# Design review: a minibinder against a Lactobacillaceae NUDIX hydrolase

The binder covered a surface of strands and neighbouring loops on a NUDIX family hydrolase from Lactobacillaceae, where hydrophobic side chains lay among polar groups and exposed backbone. None of these binders was made or assayed, and all structures and outcomes were computed.

Target sequence: MIDPVFGRKDPKLDYHTRIGAYGVIPDHSGARLLILQAPNHALFLPGGGVEEGETPEVTLARELLEEFGATVHVTQKLGKSSEYFYSHHRQTAYYHPATFFVCDQLAFVQDPLETFNTLMLMPIDLAIAELKRPTHRWAVAKWLANQPKR

Starting binder: QRDPDWDTPAGRARRERDVRKKEAEVDETEKALIELLASQPDNSPEAKARYAAMLADFRRKRKADLAQLREETGLAR

Predicted starting complex, target first:
């Protein structure tokens, strides 16, 4: 199995690597996912950049505390996918490989450290259509395909 | 990013439908958040205060976003 790659590497550019870790986190009903909305209204799975010395699991746990004041239990490593993209705002080319996890037991245990984002609970089909990153859309679609039929 | 139909009845009707759809999505998300917070295992007074603050913050941000949207689309109430 080859991990999906989105976007196209331009051999003329020097890419900065930003390794990510993210969670597919259904609510109790299983019908909605926990989603982060940035101030510019872009939608992302919870998670973020892996920092020096962190595993992807540690990164996800840290980001959930920062973004939502939340803890989860990781039930599965769903997979990996990556994206090549150019940020015109930062004038920088990025290679953005990410690991995705399935989580349950979402609990809000403290105040979040970051208050500029908004917590969203989105129906699965809407998340697949509207998440900003193709890697995030892929992860939700892969998770959904693994679910028992209803 | 002005719709070329901005000043027509059809353009206004489209903007109104889109705004009402966004408002309904906010209402549904609020209901879902209330249910999620009600299902949390910790019922201590400190936890309940945290849940109330989360809901209040959501409401504040969404009210501001919807007001901005109506201003930007020429549909301010």
């Amino acid at each position: 199995m080859i991990d999906p790659v989105f976007g196209r590497k331009d051999p003329k550019l020097d890419y900065h690597t930003r390794i990510g870790a993210y969670g597919v986190i259904p609510d109790h009903s299983g019908a909605r996912l926990l989603i982060l909305q940035a101030p510019n209204h872009a939608l992302f799975l919870p998670g973020g950049g892996v920092e020096e010395g962190e595993t992807p699991e540690v990164t996800l746990a840290r980001e959930l505390l920062e973004e939502f004041g939340a803890t989860v239990h990781v039930t599965q490593k769903l997979g990996k996918s990556s994206e090549y993209f150019y940020s015109h705002h930062r004038q920088t080319a990025y290679y953005h490989p990410a690991t995705f996890f399935v989580c349950d037991q979402l609990a809000f245990v403290q105040d979040p450290l970051e208050t500029f984002n908004t917590l969203m609970l989105m129906p699965i089909d809407l998340a697949i259509a509207e998440l900003k990153r193709p890697t995030h859309r892929w992860a939700v679609a892969k998770w959904l395909a693994n679910q028992p039929k209803r | 990013q002005r719709d070329p139909d901005w000043d027509t009845p059809a353009g206004r009707a489209r903007r109104e439908r889109d705004v009402r759809k966004k408002e309904a999505e906010v209402d549904e998300t609020e209901k879902a958040l209330i249910e999620l917070l009600a299902s949390q295992p910790d019922n201590s007074p400190e936890a309940k205060a945290r849940y109330a603050a989360m809901l209040a913050d959501f409401r504040r941000k969404r009210k501001a976003d919807l007001a901005q949207l109506r201003e930007e689309t020429g549909l301010a109430r």

The 77-residue binder met the target with two helices and their connecting loop. Each change was made to the best design so far, the incumbent, and judged against it.

## 1. Y51F

Binder Y51, in helix 2, only grazed target F108. Adding Y51F was predicted to make binding far weaker. The design could no longer be placed reliably on the target. So slight a contact did not explain the loss, though the hydroxyl may have supported the binder's own structure.

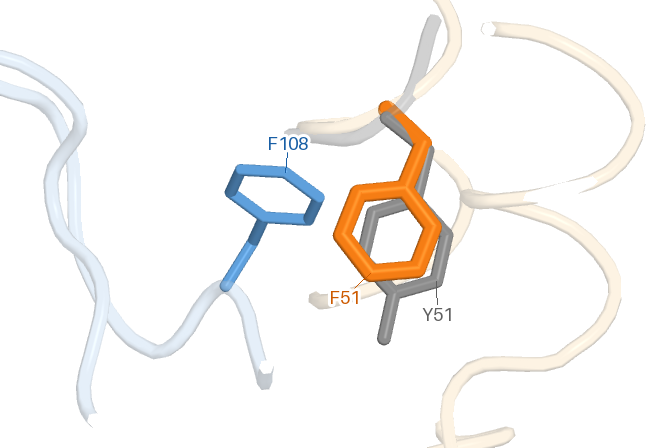
Y51F overlaid on the earlier pose, with the old side chain in gray, the new one in orange and target F108 in blue. Only one of the repeated predictions is pictured each time, with dashes for its possible hydrogen bonds; the text goes by what most predictions agree on, which may be fewer bonds.

## 2. R50E

Binder R50, in helix 2, hydrogen-bonded to the backbone of target F108 and lay against V109 and Q110. The prediction marked R50E as probably a much worse binder. No dependable binding mode emerged, plausibly because glutamate lacks arginine's reach and cannot donate a hydrogen bond to a backbone carbonyl.

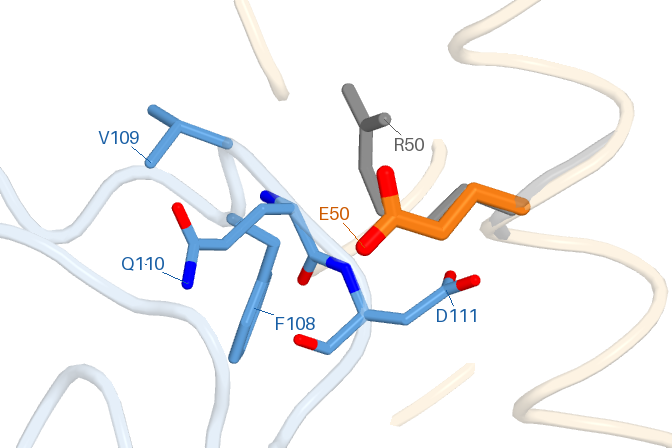
R50E overlaid on the earlier pose, beside target F108, V109, Q110 and D111.

## 3. R50F

R50F put an aromatic ring in place of the same arginine, beside target F108 to Q110. Our calculations indicated that it strongly disfavored complex formation. The binder's placement was again uncertain. With neither an acid nor a bulky hydrophobe substituting, the position probably needed a long hydrogen-bond donor.

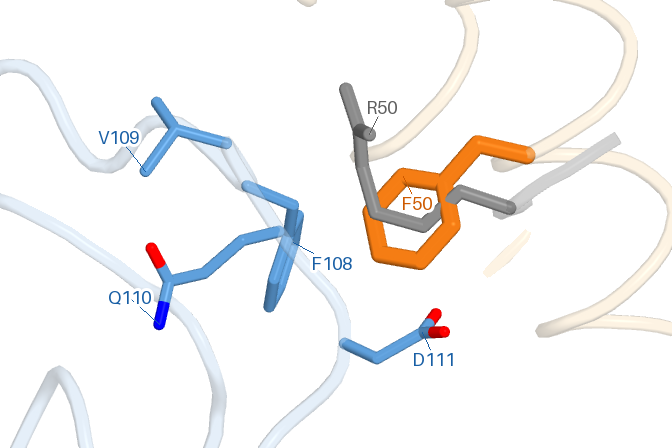
R50F with target F108, V109, Q110 and D111.

## 4. K22M

Binder K22, in helix 1, had no persistent contact with the target. With K22M, the binder was expected to bind far more avidly, and this design became the incumbent.

M22 only brushed target Q37 and H41. Elsewhere, binder K21 gained a salt bridge to target E130, and binder L36 traded target L106 for H28. Removing a charge may have let helix 1 settle differently, since the methionine's own contacts seemed too light to explain the gain.

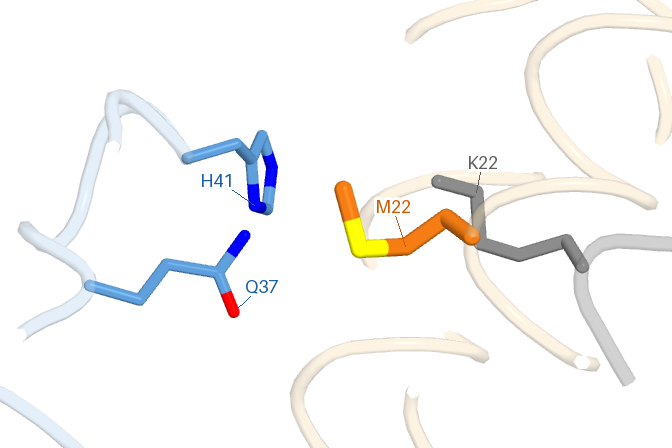
K22M with target Q37 and H41.

## 5. E28D

Binder E28, in helix 1, formed a salt bridge with target R32. Introducing E28D left predicted binding about the same, and the incumbent stayed. The shorter aspartate scarcely reached R32, which suggested that this bridge contributed little by itself.

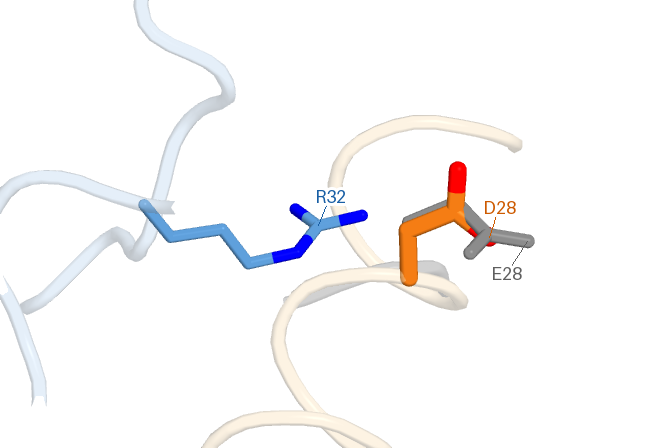
E28D with target R32.

## 6. M54L

Binder M54, in helix 2, rested against target F108. M54L was assessed as a probable loss in predicted affinity. Leucine still met F108, but the salt bridges from binder K21 to target E130 and binder E28 to target R32 disappeared, as did a like-charge approach of binder E25 to E130. The branched side chain may have fitted the ring less easily than flexible methionine, shifting the binder.

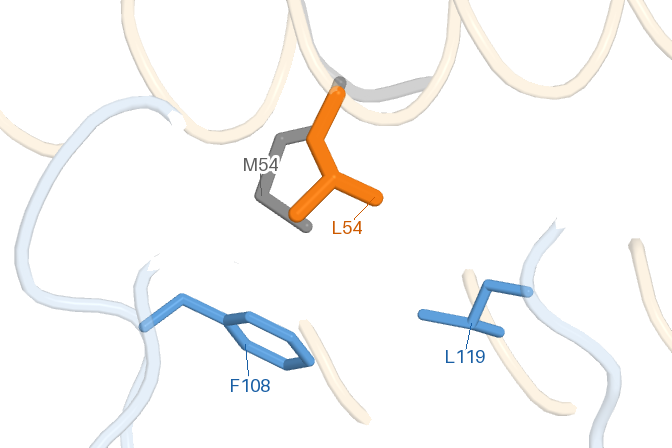
M54L with target F108 and L119.

## 7. L33H

Binder L33, in helix 1, sat against target L119 and L121. In the calculations, L33H disfavored complex formation. Histidine kept both neighbours, while binder T29 gained a hydrogen bond to target R32 and binder L36 regained target L106. The binder's K21 and E28 bridges were lost, and its E25 left the vicinity of target E130. A polar ring was probably a poorer partner for the target's leucines.

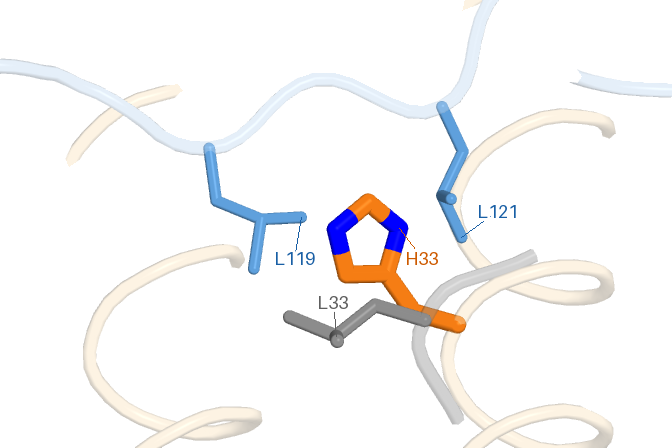
L33H with target L119 and L121.

## 8. E35R

Binder E35, in helix 1, made only glancing contact with target H28. The design carrying E35R was expected to bind far less avidly than the incumbent. The new arginine lay near target R32, and the binder's K21 and E28 bridges vanished, along with its E25 approach to target E130. Repulsion between the arginines likely disturbed this side of the interface.

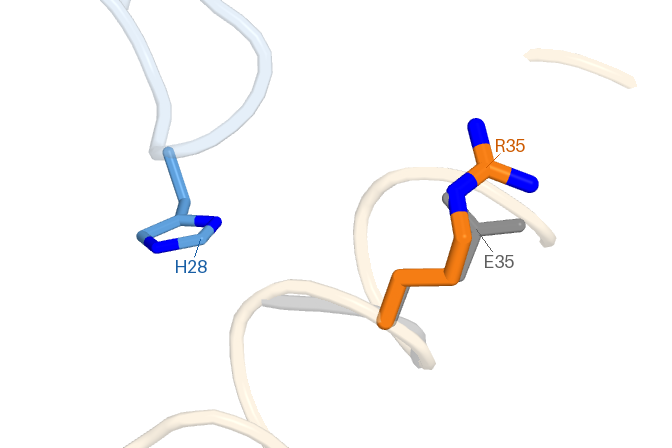
E35R with target H28.

## 9. T29I

Binder T29, in helix 1, contacted target M120 and hydrogen-bonded to the backbone of L121. Adding T29I was predicted to weaken binding greatly.

Isoleucine touched L121 but gave up the hydrogen bond and the M120 contact. Binder L36 reached target L106 and binder D65 hydrogen-bonded to target H41, while the charged contacts of binder K21, E25 and E28 were again lost. The site appeared to suit threonine's compact shape and hydroxyl.

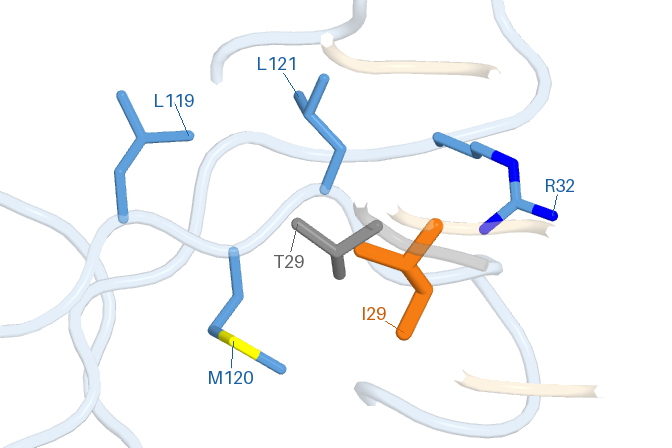
T29I with target R32, L119, M120 and L121.

## 10. D65N

Binder D65, in helix 2, lightly touched target H41 and T118. D65N was predicted to be a better binder and joined K22M in the new incumbent.

N65 hydrogen-bonded to T118, and binder E72 gained a hydrogen bond to target H41. Binder E25 exchanged its like-charge approach to target E130 for a salt bridge with target R32. An amide can donate as well as accept hydrogen bonds and costs less to bury than a carboxylate, which may have favored this arrangement.

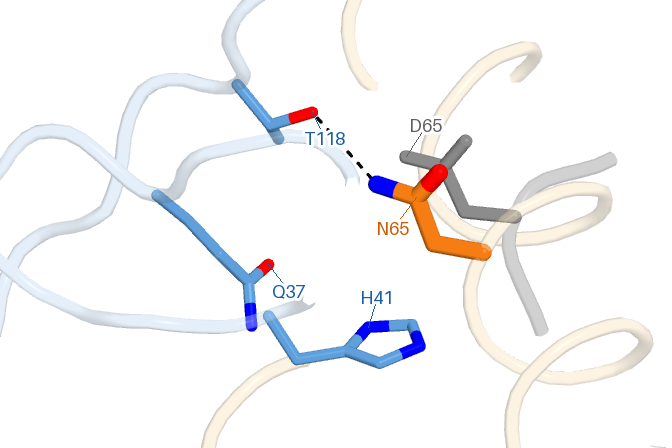
D65N with target Q37, H41 and T118.

## 11. L36Y

Binder L36, in helix 1, nestled among target H28, F108 and L121. Our calculations indicated that L36Y disfavored the complex. Tyrosine kept F108 and L121, left H28, and reached target D27, L34 and L106. Binder R50 added packing against F108, but binder L33 lost target L119 and binder S39 lost H28. The larger ring probably made room for itself at its neighbours' expense.

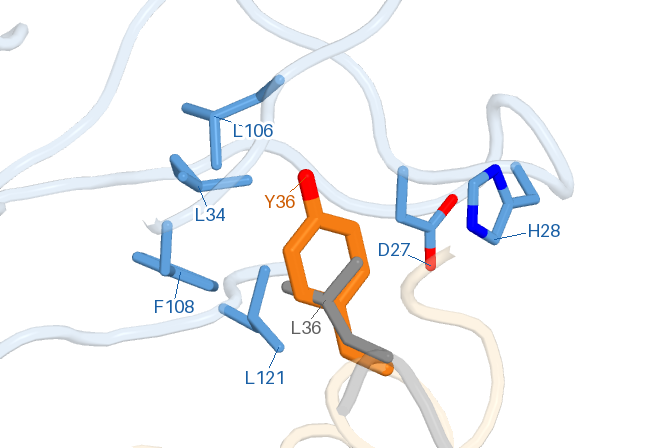
L36Y with target D27, H28, L34, L106, F108 and L121.

## 12. E28D

E28D recurred in a background where binder E28 shared target R32 with binder E25. This design was expected to bind about as avidly as the incumbent and was not carried forward. Aspartate again made only marginal contact with R32, supporting the inference that the E28 bridge was dispensable.

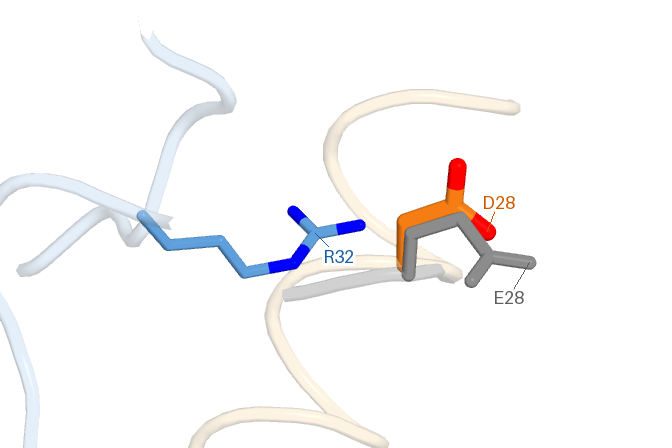
E28D in the later background, with target R32.

## 13. T29N

T29N placed an amide where binder threonine met target M120 and the backbone of L121. The change was predicted to make binding much weaker.

Asparagine preserved both interactions, and binder A32 gained contact with target R32. However, binder V26 lost target M120, and the binder's K21 and E25 salt bridges broke. Taken with T29I, this suggested that the hydrogen bond was not enough, and that a side chain larger than threonine unsettled the nearby helix.

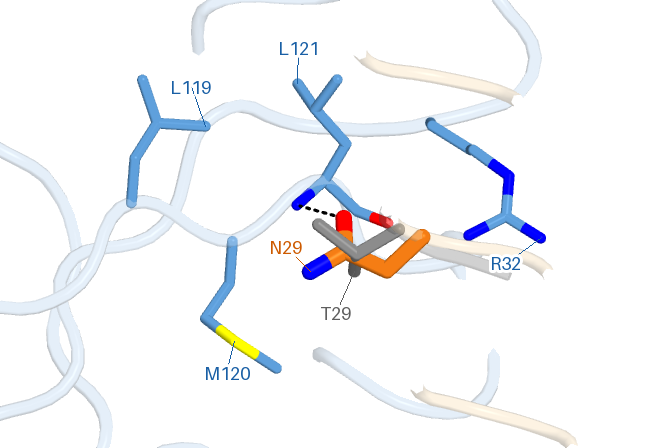
T29N with target R32, L119, M120 and L121.

## 14. L69I

Binder L69, in helix 2, leaned on target H41. The prediction for L69I was a probably worse binder. Isoleucine kept that contact and no others changed, so the contacts left the result unexplained. Its lower helix propensity may have contributed.

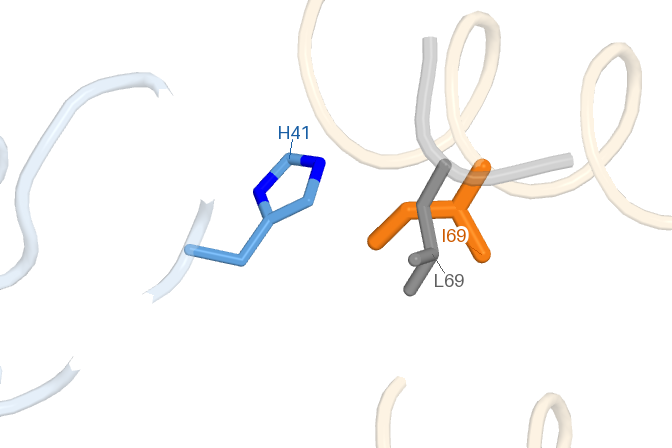
L69I with target H41.

## 15. L36N

L36N made the binder side chain facing target H28, F108 and L121 polar. The calculations indicated that this heavily disfavored complex formation. The design had no well-defined position on the target. Considered alongside L36Y, the result pointed to a need for both hydrophobic character and moderate size.

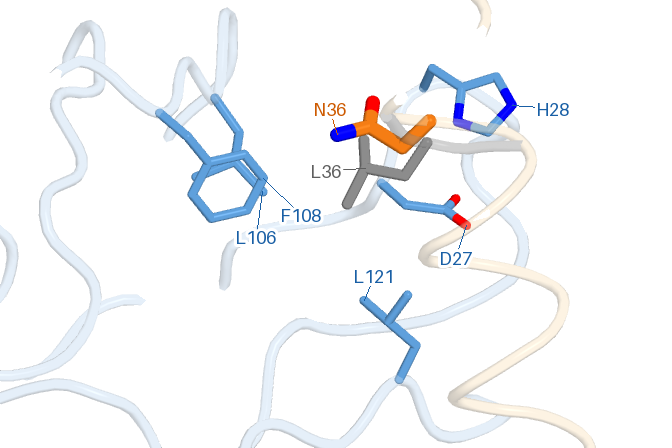
L36N overlaid on the earlier pose, among target D27, H28, L106, F108 and L121.

## 16. N65S

Binder N65 hydrogen-bonded to target T118. With N65S, the binder was expected to bind less avidly than the incumbent. Serine bonded to target H41 instead, while binder E25 lost its bridge to target R32 and returned near target E130. A neutral polar group alone seemed insufficient, and asparagine's reach to T118 probably mattered.

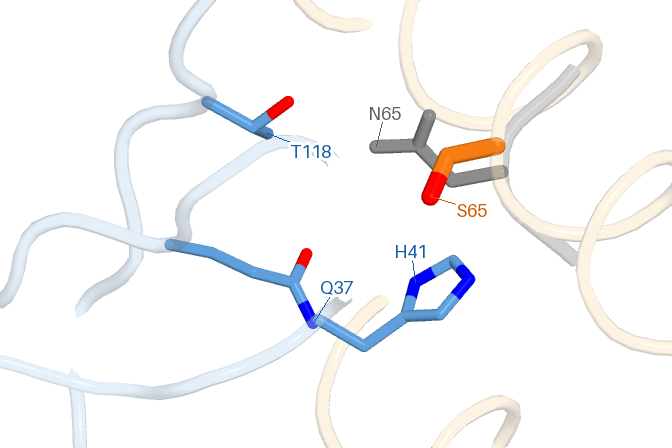
N65S with target Q37, H41 and T118.

## The final design and what the target favored

The best design was K22M/D65N, with a confidently modelled interface and far better predicted binding than the starting binder.

Final binder: QRDPDWDTPAGRARRERDVRKMEAEVDETEKALIELLASQPDNSPEAKARYAAMLADFRRKRKANLAQLREETGLAR

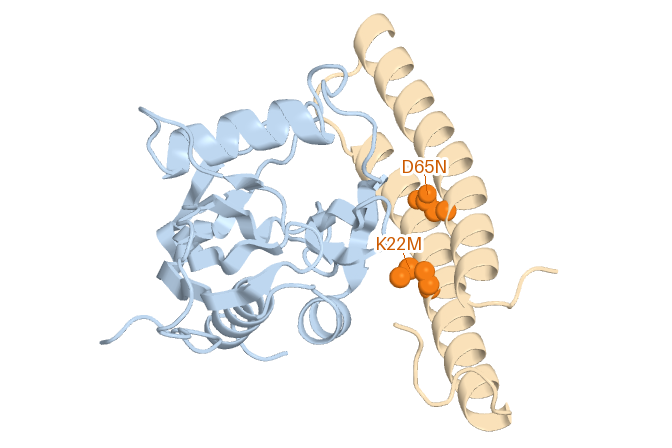
The final complex, with the target in pale blue, the binder in pale orange and the K22M/D65N side chains as orange spheres.

The predictions favored closely fitted hydrophobic side chains over target F108, L119 and L121: leucine at binder positions 33 and 36, and methionine at 54. Around them, the binder hydrogen-bonded to target backbone through a compact threonine at 29 and a long arginine at 50. Binder Q40 and K61 also bonded to backbone but were never varied.

Near target H41 and T118, the preferred binder residues were methionine at 22, asparagine at 65 and leucine at 69. Tyrosine was strongly preferred to phenylalanine at 51, for unclear reasons. Salt bridges from binder K21 to target E130 and binder E25 to target R32 accompanied the gains, though neither was tested in isolation, and position 28 accepted either acid.

The predictions argued against a positive charge at binder position 35 near target R32, polar replacements at 33 or 36, and extra bulk at 29 or 36. They also favored caution with conservative changes, since M54L and L69I kept their local contacts and still lowered predicted affinity.